# A nanobody against replication initiator protein A from Sneathia

This site asks a binder to do two kinds of chemistry at once. Its helices and an adjoining strand present mostly hydrophobic side chains, while a neighbouring loop offers backbone groups, an asparagine and lysines that trade water only for suitable polar partners. The target is replication initiator protein A from Sneathia, possibly just one domain of it, and the binder is a 123-residue nanobody.

Target sequence: MLLLYEPYYQLPKNLFEMRRKGQLSLTAFDVIILFIDRYRISNFIDKKSGKVYIIYTIENLMKDLNIKNRNVLIKAINELEEKALIEKQRGYNKPTKYYIL

Starting nanobody: QVQLQESGGGLVQAGDSLRLSCAASGRTFSIFIMGWFRQAPGKEREFVAASGGGGVYADSVKGRFTISRNNAKNTVYLQMNSLKPEDTAVYYCVAYTFPFYDDGPPRLVKRYWGQGTQVTVSS

In silico complex, binder last:
């Protein structure tokens, strides 16, 4: 099917409904869509649990979403975590790992 | 829903090779990674390998096991070389999915499991 050669992002219906109902901010919606897209091709798998994760820097999110204020993205990521859509894992001198729930 | 069926298990001698297969059916369009776990008697289920990024492996099998995937057939394979008695376990296929069309509680990522296939390596 030729659609496999066209770039697109996956839009989960449950996320769209949350967005439509005002239960998820526009920025948080954009971030989780980008997370899902990176998840599809992730080569990061926790070897103990077998859970997939991604690494996505705030700088790259700012570039990809054309957002100049870091705090906007930090708030969006916190929103996703509060809504139990993601879990983040921080470590000293290591990039933050994001797990989609 | 995704259903997984493993095959290829059996009884072999230490040093032998064995190839496991796992075919997925159902809503296979939702699968983005396939992989393998194993569970030895009296132990917790442990990660073995997954197809992401050209293959991710547990340290205990790296260099001996090779994962491969045929996306068109929704089938994952585990080539197991230089088998050791410590590799004796039930091997479970796993499919990592985005279950976007499920009617149940909201969930963005879900893992589906096969029934398992026994691998026994005698010394």
């Amino acid at each position: 099917m030729l659609l496999l050669y066209e770039p697109y992002y996956q839009l989960p219906k449950n996320l769209f409904e949350m967005r439509r109902k005002g239960q998820l901010s526009l920025t948080a919606f954009d971030v989780i869509i980008l997370f899902i897209d990176r998840y599809r091709i992730s080569n990061f798998i926790d070897k103990k649990s077998g859970k997939v994760y991604i690494i996505y820097t705030i700088e790259n999110l700012m570039k990809d979403l054309n957002i100049k204020n870091r705090n906007v993205l930090i708030k969006a990521i916190n929103e996703l975590e509060e809504k139990a859509l993601i879990e983040k894992q921080r470590g000293y001198n290591k990039p933050t790992k994001y797990y989609i729930l | 829903q995704v259903q997984l069926q493993e095959s290829g298990g059996g009884l072999v001698q230490a040093g032998d090779s064995l190839r496991l297969s796992c075919a997925a059916s159902g809503r296979t369009f939702s699968i983005f990674i396939m992989g393998w776990f194993r569970q030895a008697p009296g132990k917790e289920r442990e990660f073995v390998a997954a197809s992401g990024g050209g293959g991710v492996y547990a340290d205990s099998v790296k260099g001996r096991f090779t994962i491969s995937r045929n996306n068109a057939k929704n089938t994952v394979y585990l080539q197991m070389n230089s088998l050791k008695p410590e590799d004796t376990a039930v091997y479970y296929c796993v499919a990592y999915t985005f279950p976007f069309y499920d009617d149940g509680p909201p969930r963005l990522v879900k893992r589906y499991w096969g029934q398992g296939t026994q691998v026994t390596v005698s010394s």

Numbering runs sequentially along each chain and follows no antibody scheme. Every structure and binding outcome here is a prediction from a modelled interface, with nothing measured.

At the start, binder F32 and F98 lie against the target's helix around Y39 and R40, and binder L108 sits among hydrophobic residues nearby. Binder F37, F47, V56, Y96 and R111 meet the target's loop from I45 to V52, where binder D59 forms a salt bridge with K47. Each mutant is built on the incumbent, the best design so far, and compared with it.

## CDR1 and CDR2 beside the target loop

The first mutation is I to P at position 33 in CDR1, where the isoleucine only grazes target S42 and V52. The computed result is much weaker binding, and the starting design stays. The mutant has no reliable placement on the target. Proline removes a backbone NH and restricts the chain, so it may distort this end of CDR1.

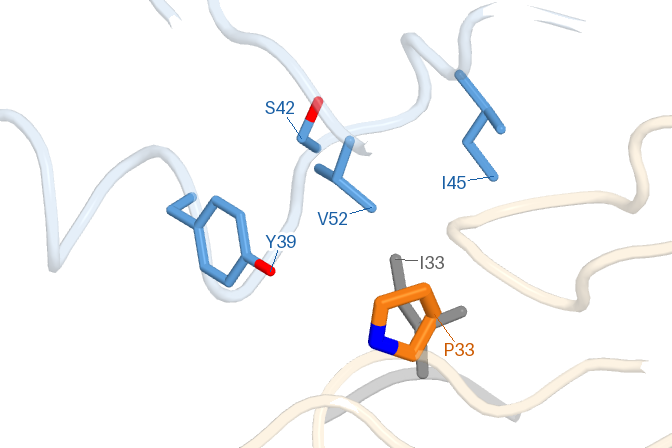
I to P at position 33 near target Y39, S42, I45 and V52, with the old side chain gray, the new one orange and target residues blue. Here and below, any dashes link polar atoms that lie close in one sampled model; the description keeps to bonds found in a majority of the models.

Next is G to S at position 52 in CDR2, where the glycine makes faint contact with target S42 and N43. The mutation is predicted to improve binding, and this mutant becomes the incumbent. The serine hydrogen-bonds to the backbone of target S42 and to N43. Its hydroxyl probably reaches polar groups that glycine leaves unserved, while adding little bulk.

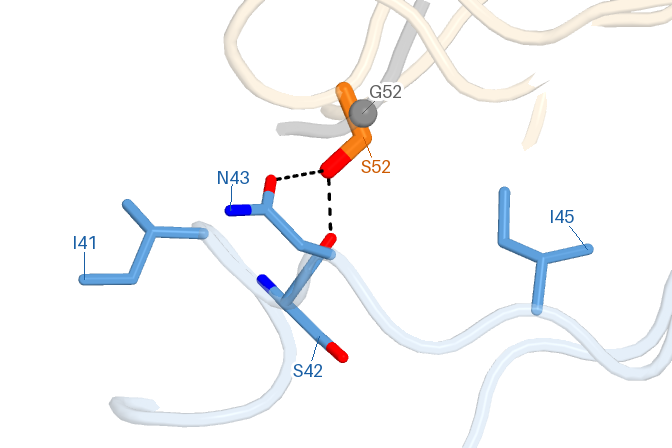
G to S at position 52, with target I41, S42, N43 and I45.

## CDR3 and the hydrophobic face

F to L at position 100 replaces a ring resting on target Q10 and P12. The modelled interaction keeps about the strength of the incumbent, which is retained. The leucine finds no lasting contact, suggesting that the ring's packing here contributes little.

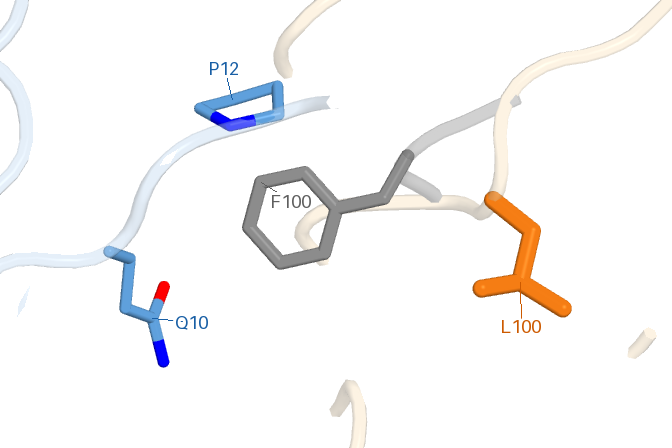
F to L at position 100, with target Q10 and P12.

One mutant combines F to Y at position 32, Y to N at position 101 and L to Q at position 108. Binder F32 lies against target Y39 and R40, and Y101 has no persistent partner. Binder L108 nestles among target P12, L15, I32, L85 and I100, with a main-chain hydrogen bond to L101. The complex is predicted to hold far less tightly than the incumbent's, and no dependable structure emerges. A polar amide in that hydrophobic pocket is a plausible cause, though the mutations cannot be separated.

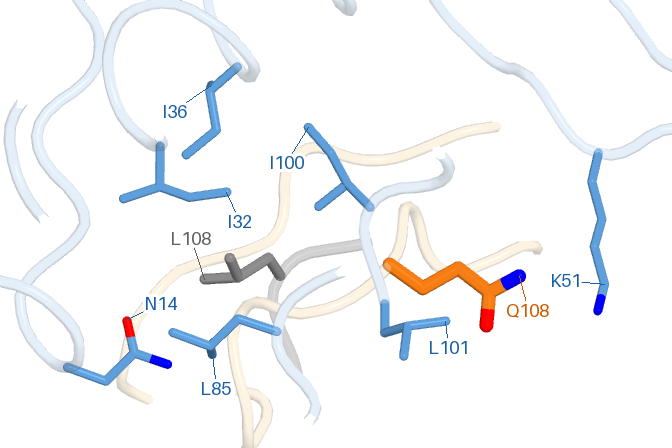
L to Q at position 108, with the mutant laid onto the earlier design's pose near target I32, I36, L85, I100 and L101.

R to P at position 111 changes a residue that hydrogen-bonds to the backbone of target S49 and G50. With this mutation, the complex is expected to form less readily. The proline makes no stable contact, although binder R107 now leans on target L101. Proline has no hydrogen-bond donor to offer the loop, which likely explains the loss.

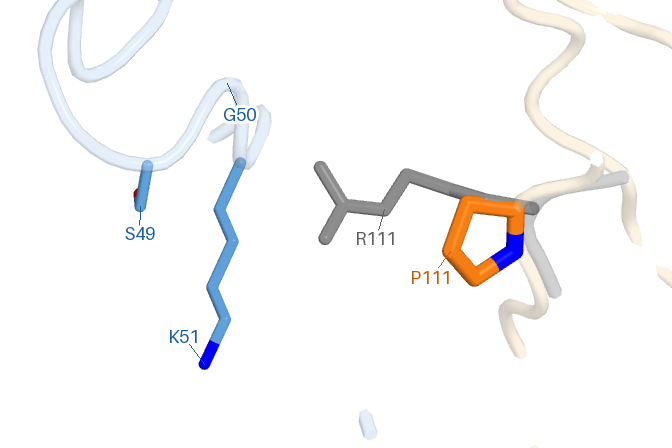
R to P at position 111, with target S49, G50 and K51.

Next come V to Y at position 56, L to Q at position 108 and V to W at position 109. Binder V56 touches target I45, L108 fills its pocket, and V109 lies against target Y39 and I100. Predicted affinity is far lower than the incumbent's, and the binding geometry is unresolved. Large rings may crowd the spaces the valines occupy, and glutamine again brings polarity to the pocket, but the share of each is unknown.

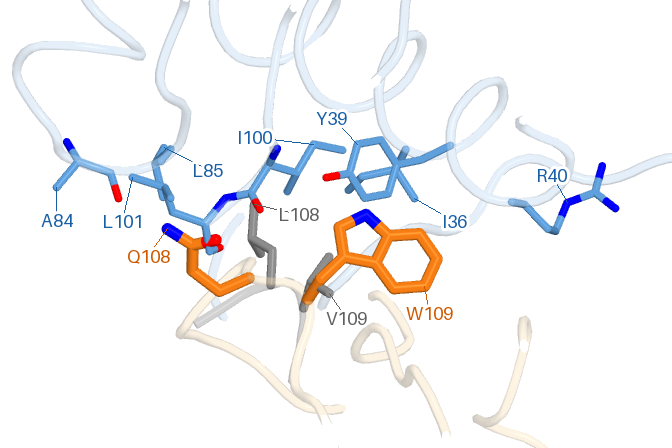
L to Q at position 108 and V to W at position 109, laid onto the earlier design's pose near target I36, Y39, L85 and I100.

## Contacts across the three CDRs

This mutant carries F to L at position 32, V to F at position 56 and R to E at position 107. The original residues respectively meet target Y39 and R40, rest on target I45, and skim target N14 and L101. Much weaker binding is computed, with no trustworthy arrangement of the partners. Reshaped packing and a reversed charge could each contribute. Position 108 is unchanged, so its leucine alone appears insufficient to hold the complex.

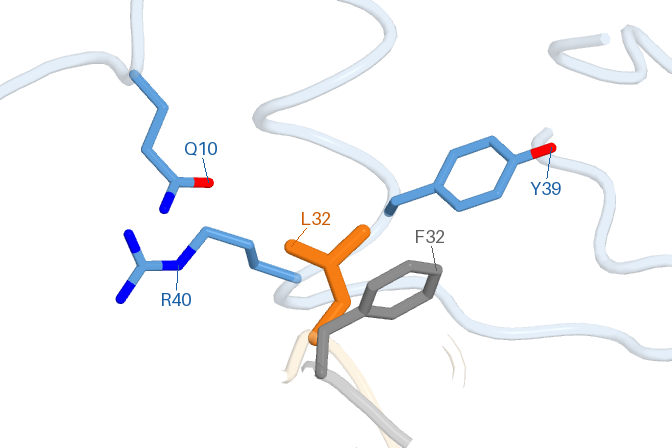
F to L at position 32, with target Q10, Y39 and R40.

I to A at position 33 shortens the side chain that brushes target S42 and V52. The mutation is predicted to weaken binding. Alanine keeps no regular contact, and its neighbours rearrange: binder F32 leaves target R40 for V52, binder V56 picks up target K47, and binder S52 loses its hydrogen bond to target N43. Together with the proline result, this suggests that isoleucine supports the surrounding binder residues despite touching little itself.

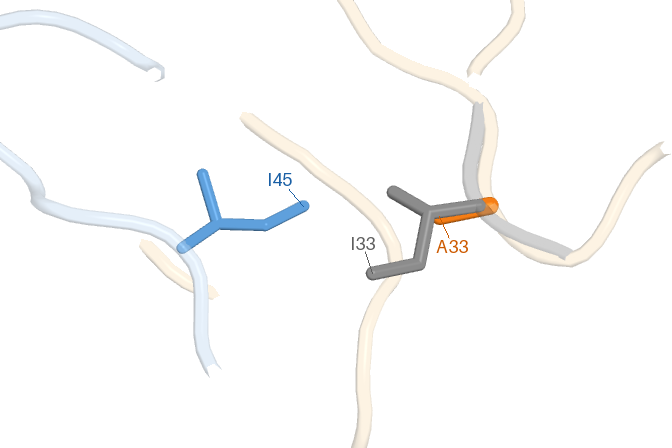
I to A at position 33, with the old binder laid onto the new pose near target I45.

Y to H at position 96 comes with R to L at position 107 and L to F at position 108. Binder Y96 sits against target G50 and V52 and hydrogen-bonds to the G50 backbone, while R107 lies at the rim and L108 in the pocket. The modelled interaction loses a great deal of strength against the incumbent, and its structure is uncertain. Histidine may fall short of the loop, or phenylalanine may fit the pocket poorly despite being hydrophobic.

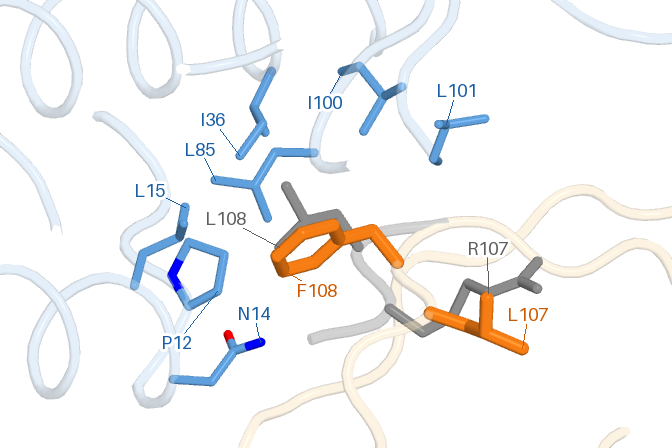
L to F at position 108 and R to L at position 107, with target P12, N14, L15, L85, I100 and L101.

Another mutant joins V to I at position 56, F to L at position 98 and L to S at position 108. Binder V56 meets target I45, F98 spans target I36, Y39 and R40, and L108 occupies the adjacent pocket. The complex is predicted to be far looser than the incumbent's, with no credible docking position. The smaller residues at 98 and 108 may strip too much cover from the hydrophobic face, although neither is tested alone.

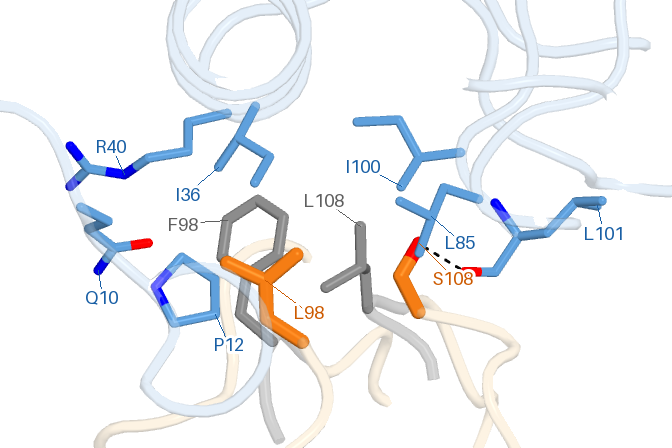
L to S at position 108 and F to L at position 98, with target P12, I36, R40, L85 and I100.

P to A at position 105 alters a residue with no sustained target contact. The complex is expected to form about as readily as before, so the incumbent stands. Alanine just reaches target N14, and binder R107 settles against target L101. These peripheral contacts seem to be worth little.

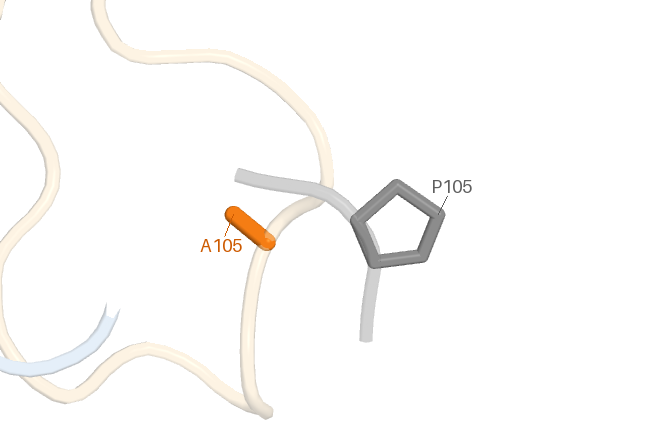
P to A at position 105, with the old binder laid onto the new pose and no target residue close enough to draw.

S to L at position 52 is combined with R to S at position 107 and L to Y at position 108. Binder S52 hydrogen-bonds to target S42 and N43, R107 skims target N14 and L101, and L108 fills the pocket. Predicted affinity falls far below the incumbent's.

Binder L52 now rests on target F44 and I45 without the serine's hydrogen bonds, and S107 scarcely reaches target L101. Binder Y108 keeps the main-chain bond to L101, but packs only against target I36 and I100. Elsewhere, binder V56 gains target K47, while binder F32 loses target R40, F98 loses I36, and G53 loses its backbone hydrogen bond to N43. Added bulk may displace the binder on both sides of the site, though no single mutation can be blamed.

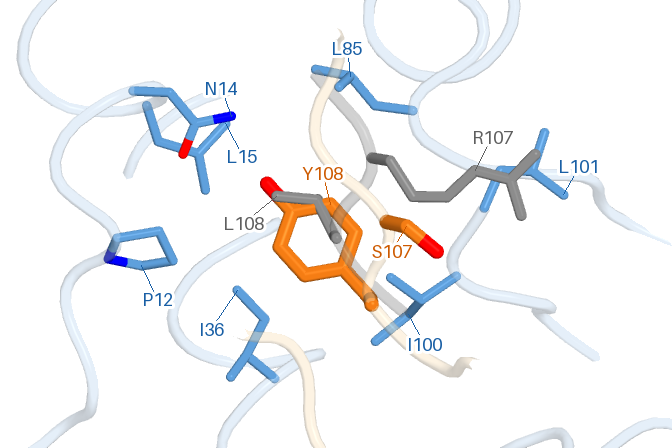
L to Y at position 108 and R to S at position 107, with target P12, L15, I36, L85, I100 and L101.

Next are A to S at position 50, Y to R at position 96 and D to N at position 102. Binder A50 grazes target I45, Y96 holds the target loop at G50 and V52, and D102 has no fixed partner. The computation gives much weaker binding and no convincing complex. Losing the tyrosine's packing and adding positive charge beside a lysine-bearing loop could explain this, but the other mutations may contribute.

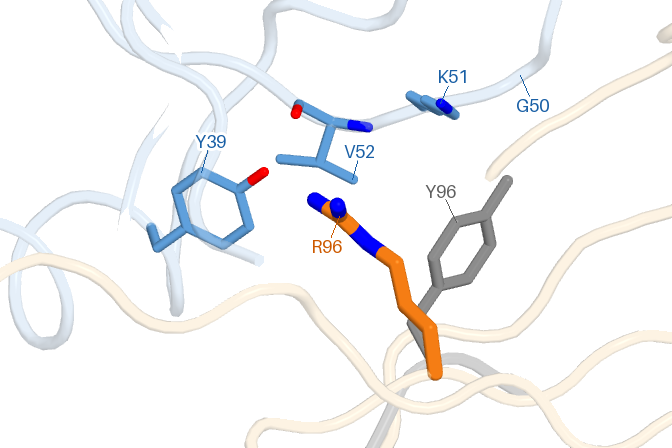
Y to R at position 96, with the mutant laid onto the earlier design's pose near target Y39, G50, K51 and V52.

## The middle of CDR3

D to P at position 103 changes another residue without a lasting target contact. The mutation has essentially no predicted effect on binding and is not kept. Proline also stays clear of the target, and the loop apparently tolerates both its rigidity and the lost charge.

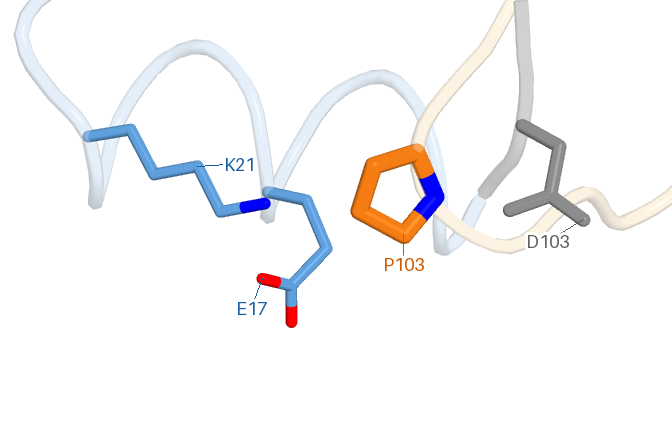
D to P at position 103, with the old binder laid onto the new pose near target E17 and K21.

Y to R at position 101 replaces a ring that has no steady partner in the incumbent. The modelled interaction holds roughly the same strength, and the incumbent remains. Arginine only brushes target N14, so its charge seems to find little use.

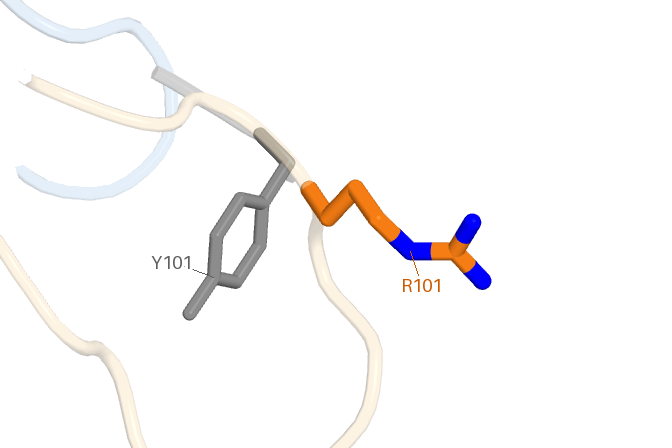
Y to R at position 101, with no target residue close enough to draw.

Y to F at position 101 removes just the hydroxyl from that unengaged tyrosine. The complex is predicted to be about as tight as the incumbent's, which again stays. Phenylalanine grazes target N14, and binder F100 loses its contact with target Q10. As with arginine, the side chain here appears to matter little in this background.

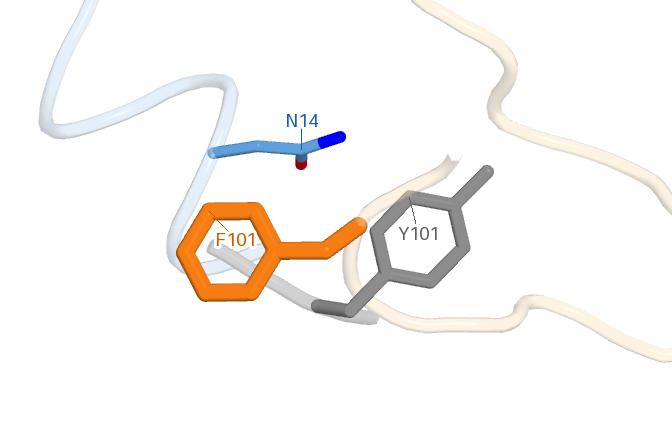
Y to F at position 101, with target N14.

P to S at position 99 is combined with D to P at position 103 and P to A at position 105. None of the original residues holds a regular target contact. The complex is expected to form more readily, and this mutant becomes the incumbent.

Binder S99 and P103 remain off the target, and A105 just touches target N14. Their neighbours change more: binder F100 gains target I36, Y101 hydrogen-bonds to target Q10, and R107 packs against target L101, while L108 loses target P12. Relocating the prolines may let CDR3 adopt a better-fitting shape. The mutations at 103 and 105 are each neutral alone, but serine 99 is never isolated, so the gain could come from it or from the combination.

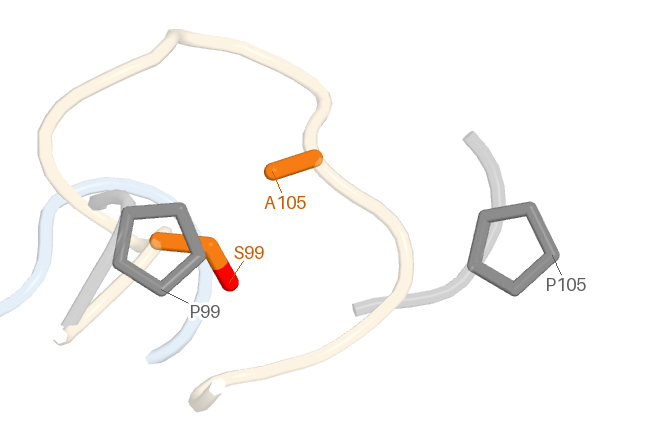
P to A at position 105 and P to S at position 99, with the old binder laid onto the new pose and no target residue close enough to draw.

## The whole interface

The best design carries G to S at position 52, P to S at position 99, D to P at position 103 and P to A at position 105. It is predicted to bind far better than the start, with a confidently modelled interface.

Final nanobody: QVQLQESGGGLVQAGDSLRLSCAASGRTFSIFIMGWFRQAPGKEREFVAASSGGGVYADSVKGRFTISRNNAKNTVYLQMNSLKPEDTAVYYCVAYTFSFYDPGAPRLVKRYWGQGTQVTVSS

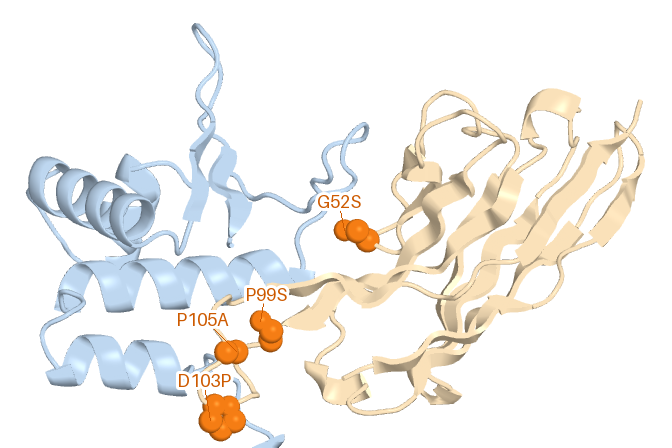
The whole final complex, with the target pale blue, the binder pale orange and side chains that differ from the start shown as orange spheres.

Along the target's loop, the predictions favor well-placed hydrogen-bonding groups: a small hydroxyl at binder 52 for target S42 and N43, and arginine at binder 111 for the backbone of S49 and G50. Binder I33 seems to support this region indirectly. The final model also pairs binder Y96 with target G50 and V52, and binder D59 with target K47, while binder F37, F47 and V56 pack against the loop.

On the hydrophobic face, the favored design keeps aromatic rings at binder 32 and 98 against target Y39 and R40, valine at binder 109, and leucine at binder 108 among target L15, I32, L85 and I100. Every mutant that replaces these residues or Y96 fares much worse, though always with several mutations at once, so their individual importance is inferred.

The middle of CDR3 tolerates the single substitutions tried at 100, 101, 103 and 105, and the predictions favor S99, P103 and A105 together. They argue against proline or alanine at 33, proline at 111, and changing several packed residues at once, especially when that puts a polar or aromatic side chain at 108.